The target is the ribonuclease P protein component from Acidaminococcus.

Target sequence: MPRKNTYTQAHRVKAHEDFQKIHDKGQSVVDGYGVFYFLPSPHDHSQLGTAVGKKLGNAVLRNKIKRRMRETFRQHQYRLKKPVSIVWVARRRLAHAPFAMYETVFLRLAKKAGLL

Starting binder: HEEEEKEKDERQERGAKFIVKFLRETLDFDDEGIKIAEKFFKDLKKWDKNPKDKKLKKKFEKSAEAFKNYLIKVLDDEENAEFIVNFSAIIFLQ

Predicted starting complex, target first:
Amino acid sequence: MPRKNTYTQAHRVKAHEDFQKIHDKGQSVVDGYGVFYFLPSPHDHSQLGTAVGKKLGNAVLRNKIKRRMRETFRQHQYRLKKPVSIVWVARRRLAHAPFAMYETVFLRLAKKAGLL
Amino acid sequence: HEEEEKEKDERQERGAKFIVKFLRETLDFDDEGIKIAEKFFKDLKKWDKNPKDKKLKKKFEKSAEAFKNYLIKVLDDEENAEFIVNFSAIIFLQ
Repeated sequence: MPRKNTYTQAHRVKAHEDFQKIHDKGQSVVDGYGVFYFLPSPHDHSQLGTAVGKKLGNAVLRNKIKRRMRETFRQHQYRLKKPVSIVWVARRRLAHAPFAMYETVFLRLAKKAGLL
Repeated sequence: HEEEEKEKDERQERGAKFIVKFLRETLDFDDEGIKIAEKFFKDLKKWDKNPKDKKLKKKFEKSAEAFKNYLIKVLDDEENAEFIVNFSAIIFLQ
């Protein structure tokens, strides 16, 4: 339930891993609907953070966008060729898009990032 | 030894610049938010160099909390604010 020691996890990544193996830098890809920021996952599985700024709309709309992003990630993360940590930033155009577009955007950004 | 430490410092600086760019350009952080993020990286660097120093650890935890709180202000989302703080630390420490 509470994630009391989340930045402690960051320190544990440094302590647990072969220091030489964490040499990739974060990267980003963008399209008209969103941005992926990504790096290799410190875990054996992929992770998603959603960034839906308050300027995109009220809490109801923002929660809807996040829910759709998370569902899209759950459905399609098996396609990612390596565990990755992704921050998916919503742009305004995604807020107005039908749910079907979320899959298109996720796969397009993932392809641009070389994650597929 | 001195060359390896210089390379680590340069890597960490690149990681911090990458995150600052992300915060400014995609999350619309203003100068106050960037200053908070930069203090987060400064304190993390100091503690990373002296990981057994409990005073440096507490200083870092304070600036990490400040960074998280600013992200909560921008996102209205504590879980994803925490995720981004950790994401930033991992990029910096790699």

All structures and changes in binding here come from a computer model's assessment of each interface, not from measurement.

What does Ser63Ala do in the binder's third helix? Predicted affinity is about the same, so the starting design remains the baseline. Neither side chain keeps a steady contact with the target, which probably leaves the hydroxyl little to contribute.

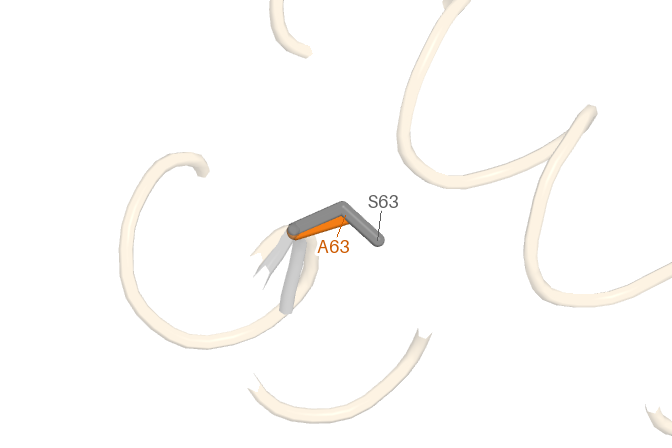
Ser63Ala, with no target residue near enough to draw; close-ups show old side chains in gray, new ones in orange and target residues in blue. Only one of the repeated predictions is pictured each time, with dashes for its possible hydrogen bonds; the text follows the consensus of the predictions, so the two can differ.

What about Ile90Asn, in the fourth helix? It is predicted to improve binding and becomes the baseline. Isoleucine rests against target Leu39, whereas asparagine only grazes Leu39 and Thr6. The binder shifts, gaining a hydrogen bond from its Thr26 to target Tyr37 and losing a salt bridge from its Asp48 to target Lys14. The benefit may come from this repositioning more than from asparagine's own contacts.

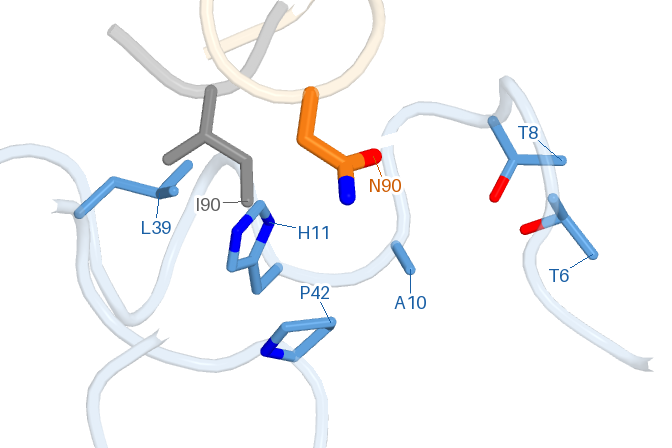
Ile90Asn near target Thr6 and Leu39.

How does Thr26Ser fare in the first helix? The design ranks higher and is the new baseline. Serine keeps threonine's hydrogen bond and packing with target Tyr37 and, as the binder moves, also meets target Val89. Shedding a methyl group may let the hydroxyl fit more comfortably against these strand residues.

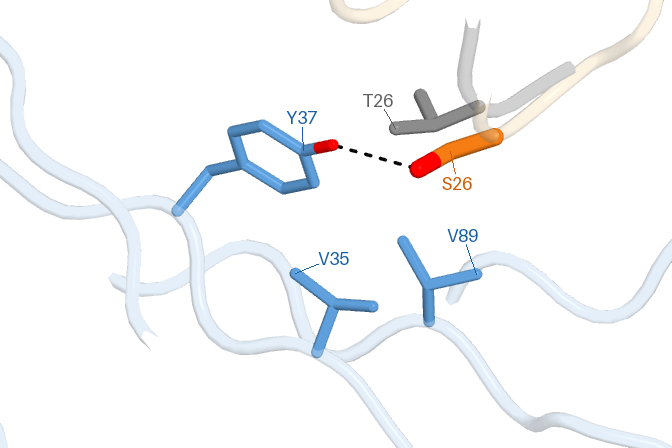
Thr26Ser beside target Tyr37 and Val89.

What happens when Phe22Met, in the first helix, comes with Asn90Ser, in the fourth? Predicted affinity is higher, and both edits join the baseline. Methionine retains phenylalanine's contact with target Tyr37 but not with Val87, while serine, like asparagine, only brushes target Leu39. In the altered pose, binder Arg11 meets target His16 and binder Gln94 meets target Phe19. Slimmer side chains may ease the fit, but neither edit can be credited alone.

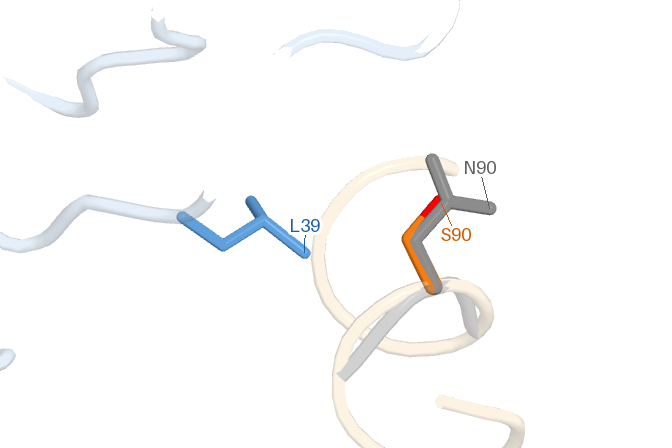
Asn90Ser near target Leu39, with the old binder overlaid on the new pose.

What is the effect of Phe87Leu in the fourth helix? It is predicted to impair binding severely and is dropped. Phenylalanine spans target Tyr37, Phe38, Leu39, Ser85 and Val87. Leucine no longer reaches Phe38 or Ser85, and binder Ser26 loses its hydrogen bond to target Tyr37. Hydrophobicity alone seems insufficient where a broad ring can cover neighboring strands.

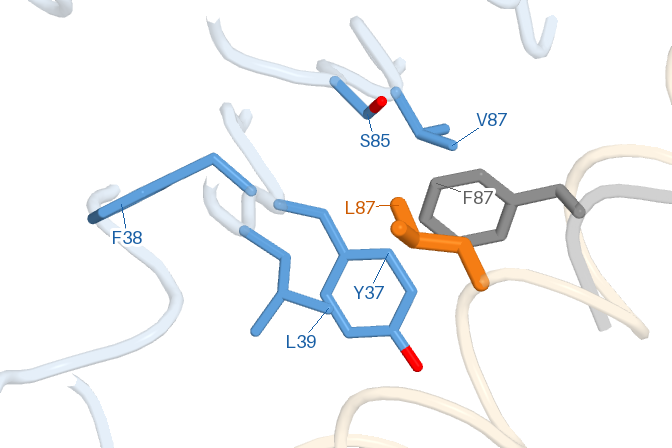
Phe87Leu against target Tyr37, Phe38, Leu39, Ser85 and Val87.

And Glu79Asp, in the same helix? The design ranks about level with the baseline, which stays. Neither acid engages the target consistently. Binder Arg11 loses its contact with target His16, apparently at little cost.

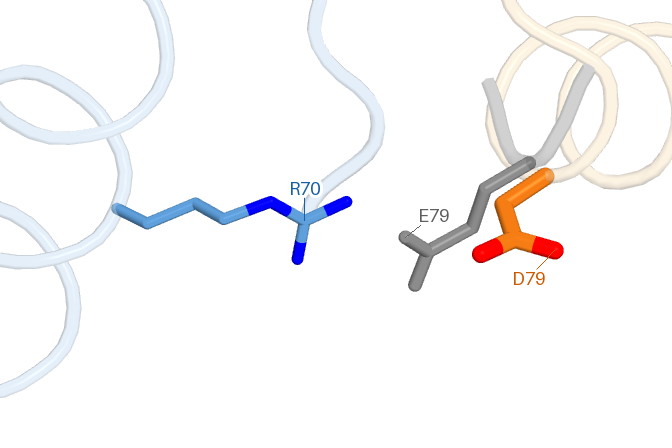
Glu79Asp with target Arg70.

How does Lys73Trp play out in the third helix? Predicted affinity hardly moves, and the edit is not kept. Both residues hydrogen-bond to target Lys54 through their backbone, which likely explains why such different side chains serve equally well.

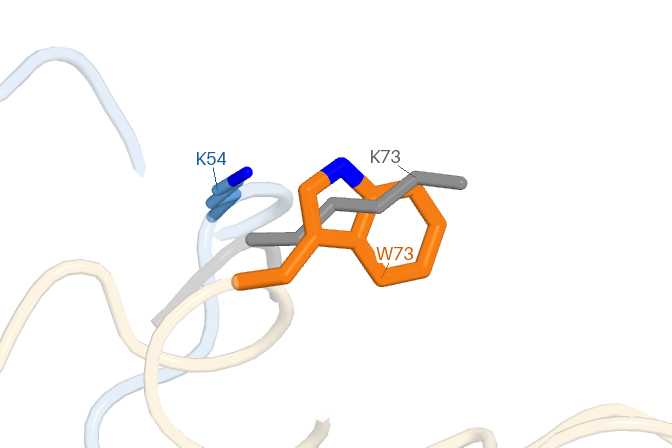
Lys73Trp beside target Lys54.

What follows from Phe18Asn in the first helix? By the model, the design is much less likely to bind, so the baseline stands. Phenylalanine lies against target Gln27, Ser28 and Tyr37, while asparagine merely skims Ser28 and Tyr37. The binder shifts, and its Ser26 stops packing against target Tyr37. A small polar amide appears unable to replace the ring's wide nonpolar face.

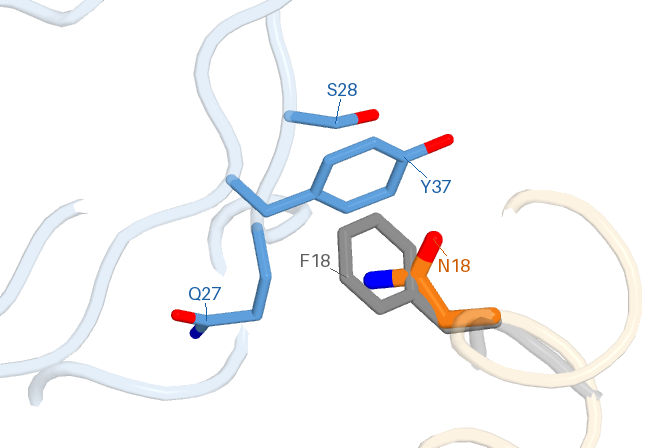
Phe18Asn near target Gln27, Ser28 and Tyr37, with the old binder overlaid on the new pose.

Where does Leu27Glu, also in the first helix, lead? The design ranks far lower and is set aside. Leucine makes only glancing contact with target Ala51. Glutamate forms a salt bridge with target Arg92 and a backbone hydrogen bond to target Lys55, but the pose changes and binder Ser26 loses both its hydrogen bond and its packing with target Tyr37. The new charge pair may draw the helix away from a more valuable fit.

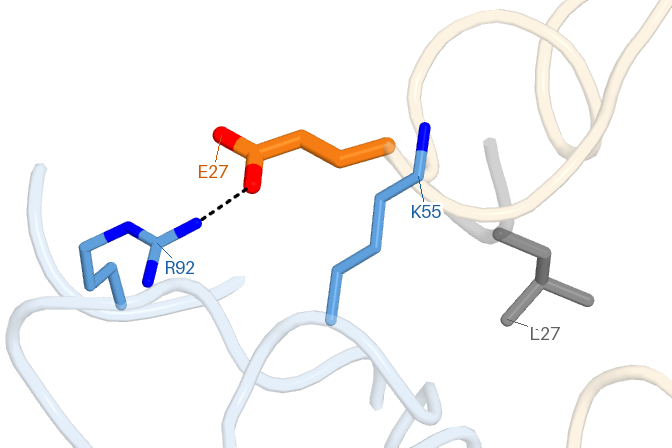
Leu27Glu with target Lys55 and Arg92, the old binder overlaid on the new pose.

What does Asp76Met do in the loop between the third and fourth helices? Predicted binding is essentially unchanged, as is the baseline. Aspartate's salt bridge with target Arg62 gives way to methionine packing against target Lys54, and binder Lys73 loses its backbone hydrogen bond to that lysine. Either these contacts matter little or the new packing offsets them.

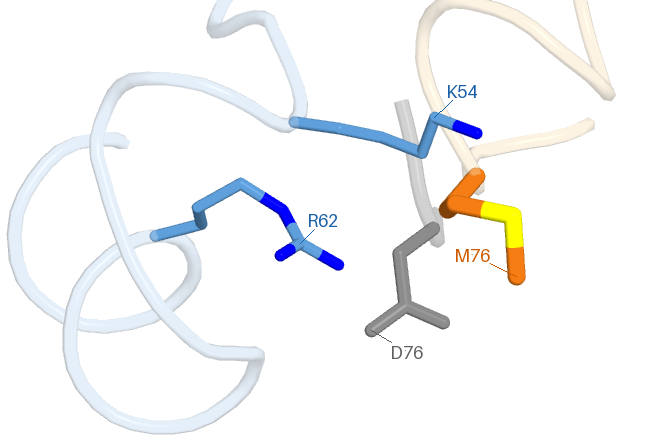
Asp76Met with target Lys54 and Arg62.

How do Asp28Gln, in the loop after the first helix, and Phe83His, in the fourth helix, fare together? Predicted affinity is lower, and neither is kept. Glutamine reduces aspartate's salt bridge with target Lys55 to a faint touch. Histidine preserves phenylalanine's packing on target Gln47, Leu48 and Gly49 and hydrogen-bonds to the backbone of Gly49 and Ile86, but loses Val87 as the pose shifts. The missing charge, the more polar ring or both could be responsible.

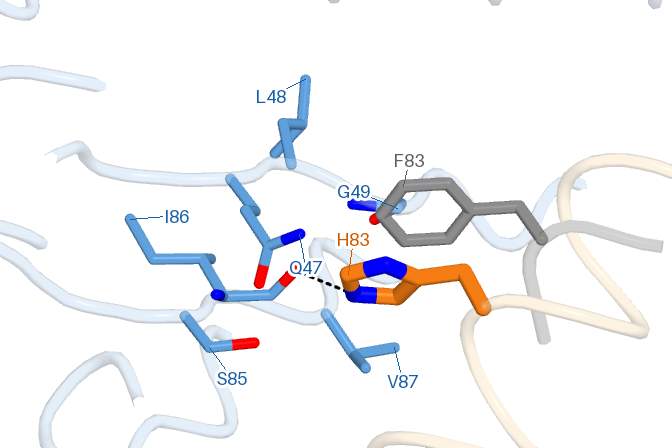
Phe83His against target Gln47, Leu48, Gly49, Ile86 and Val87.

What about Leu75Val in the third helix with Ile91Val in the fourth? The pair is predicted to impair binding greatly and is discarded. The valines keep the old contacts, position 75 with target Ala51 and position 91 with target Leu39, and binder Val75 adds a backbone hydrogen bond to target Lys66. These contacts do not explain the drop. The binder does shift, perhaps because shorter side chains fill the space less well, but the edits cannot be separated.

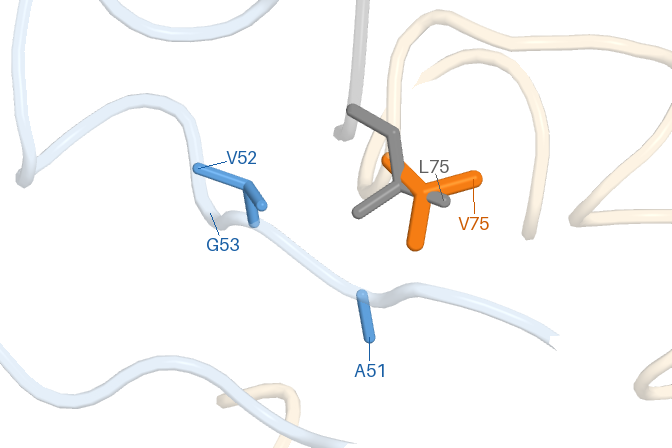
Leu75Val near target Ala51, Val52 and Gly53.

What comes of Phe83Gln on its own? The design ranks far lower, leaving the baseline in place. Phenylalanine covers target Gln47, Leu48, Gly49 and Val87, whereas glutamine keeps only Gly49 and the binder moves. Glycine has no side chain, so it leaves a flat patch that plausibly suits a ring. The milder loss in the design carrying histidine here fits that reading.

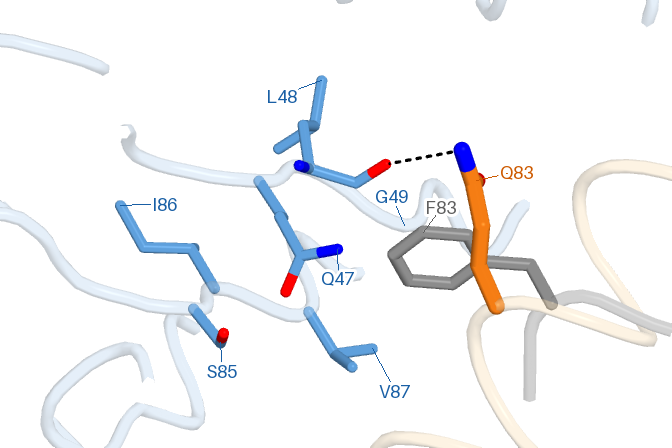
Phe83Gln against target Gln47, Leu48, Gly49 and Val87.

How does Leu75Glu fare in the third helix? Predicted affinity is much lower, and the edit is dropped. Leucine's packing on target Ala51 disappears, and glutamate offers only a backbone hydrogen bond to target Lys66. The pose changes, parting binder Lys73 from target Lys54. This spot seems to prefer a nonpolar side chain, and the earlier design with valine hints that size or shape may also count.

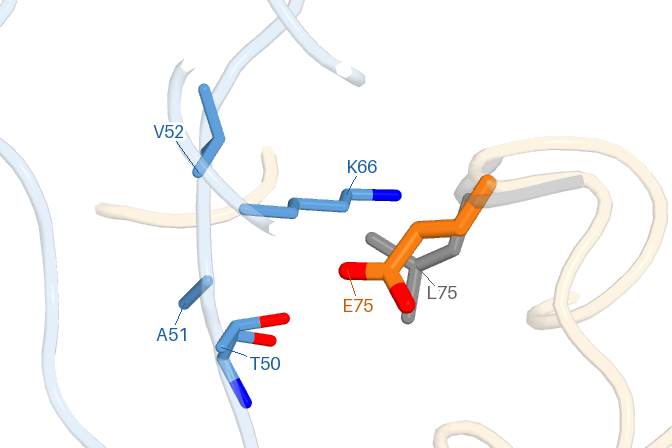
Leu75Glu near target Ala51 and Lys66, with the old binder overlaid on the new pose.

What results from Asn80Gln in the fourth helix together with Gln94Tyr at the binder's C-terminus? By the model, the design is less likely to bind, so neither edit is carried forward. Glutamine at 80 retains asparagine's packing and hydrogen bonds with target Thr50, including the bond to its backbone. Tyrosine keeps the contact with target Phe19 and adds His23 and Pro40. The contacts offer no clear reason for the decline, and either edit could be its source.

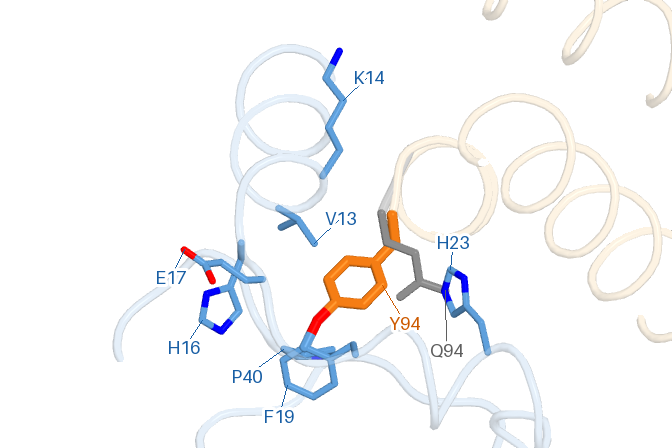
Gln94Tyr near target Phe19, His23 and Pro40, with the old binder overlaid on the new pose.

What does Asp77Trp do in the loop before the fourth helix? It is predicted to impair binding sharply, and the baseline holds. Aspartate forms a salt bridge with target Lys66, while tryptophan lies against target Arg70 instead. Losing the charge pair, adding bulk or both may be costly beside this basic helix.

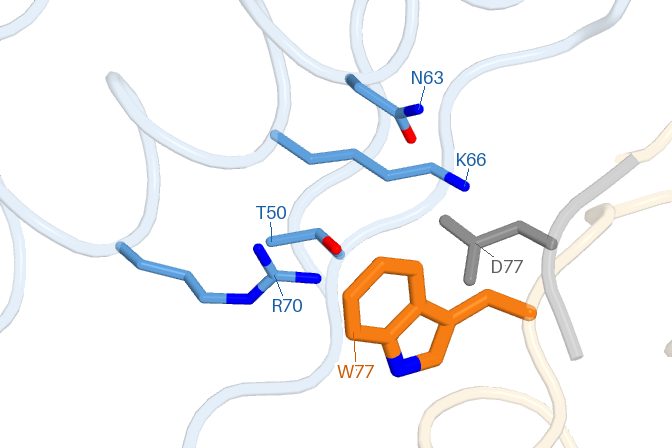
Asp77Trp near target Lys66 and Arg70.

The best design overall carries Phe22Met, Thr26Ser and Ile90Ser, the last reached by way of asparagine. It ranks far higher than the starting binder, and the model is confident in its interface.

Final binder: HEEEEKEKDERQERGAKFIVKMLRESLDFDDEGIKIAEKFFKDLKKWDKNPKDKKLKKKFEKSAEAFKNYLIKVLDDEENAEFIVNFSASIFLQ

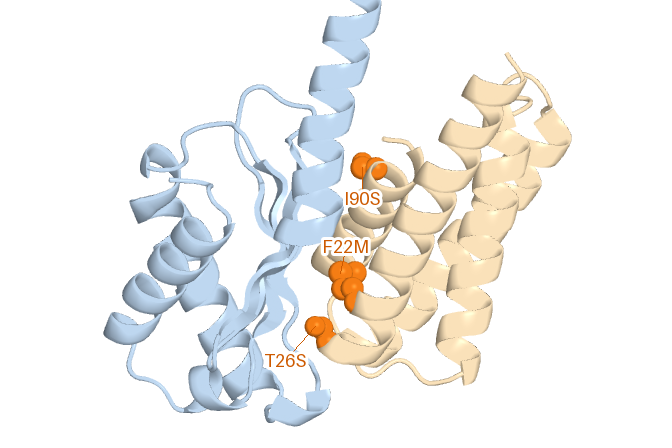
The final complex, with the target in pale blue, the binder in pale orange and side chains that differ from the start as orange spheres.

For this target, the predictions favor aromatic rings laid across its strands: binder Phe18 by target Ser28 and Tyr37, binder Phe83 over target Gly49 and Val87, and binder Phe87 across target Tyr37 to Leu39. Nearby, they favor a small hydroxyl at binder position 26 to hydrogen-bond with target Tyr37, and a small polar residue at 90. Methionine at 22 suits the model too, though it appears only alongside serine at 90.

They also favor leucine at binder position 75 against target Ala51 and aspartate at 77 opposite target Lys66. With less certainty, since their replacements come in pairs, they support keeping binder Asp28, Asn80, Ile91 and Gln94. Binder positions 63, 73, 76 and 79 tolerate the edits tried.

The predictions disfavor replacing the three phenylalanines with smaller or polar residues, exchanging Asp77 for a bulky aromatic, and putting glutamate in place of Leu27 or Leu75. Although the target is rich in positive charge, a new salt bridge does not appear to repay disturbed packing around its strands.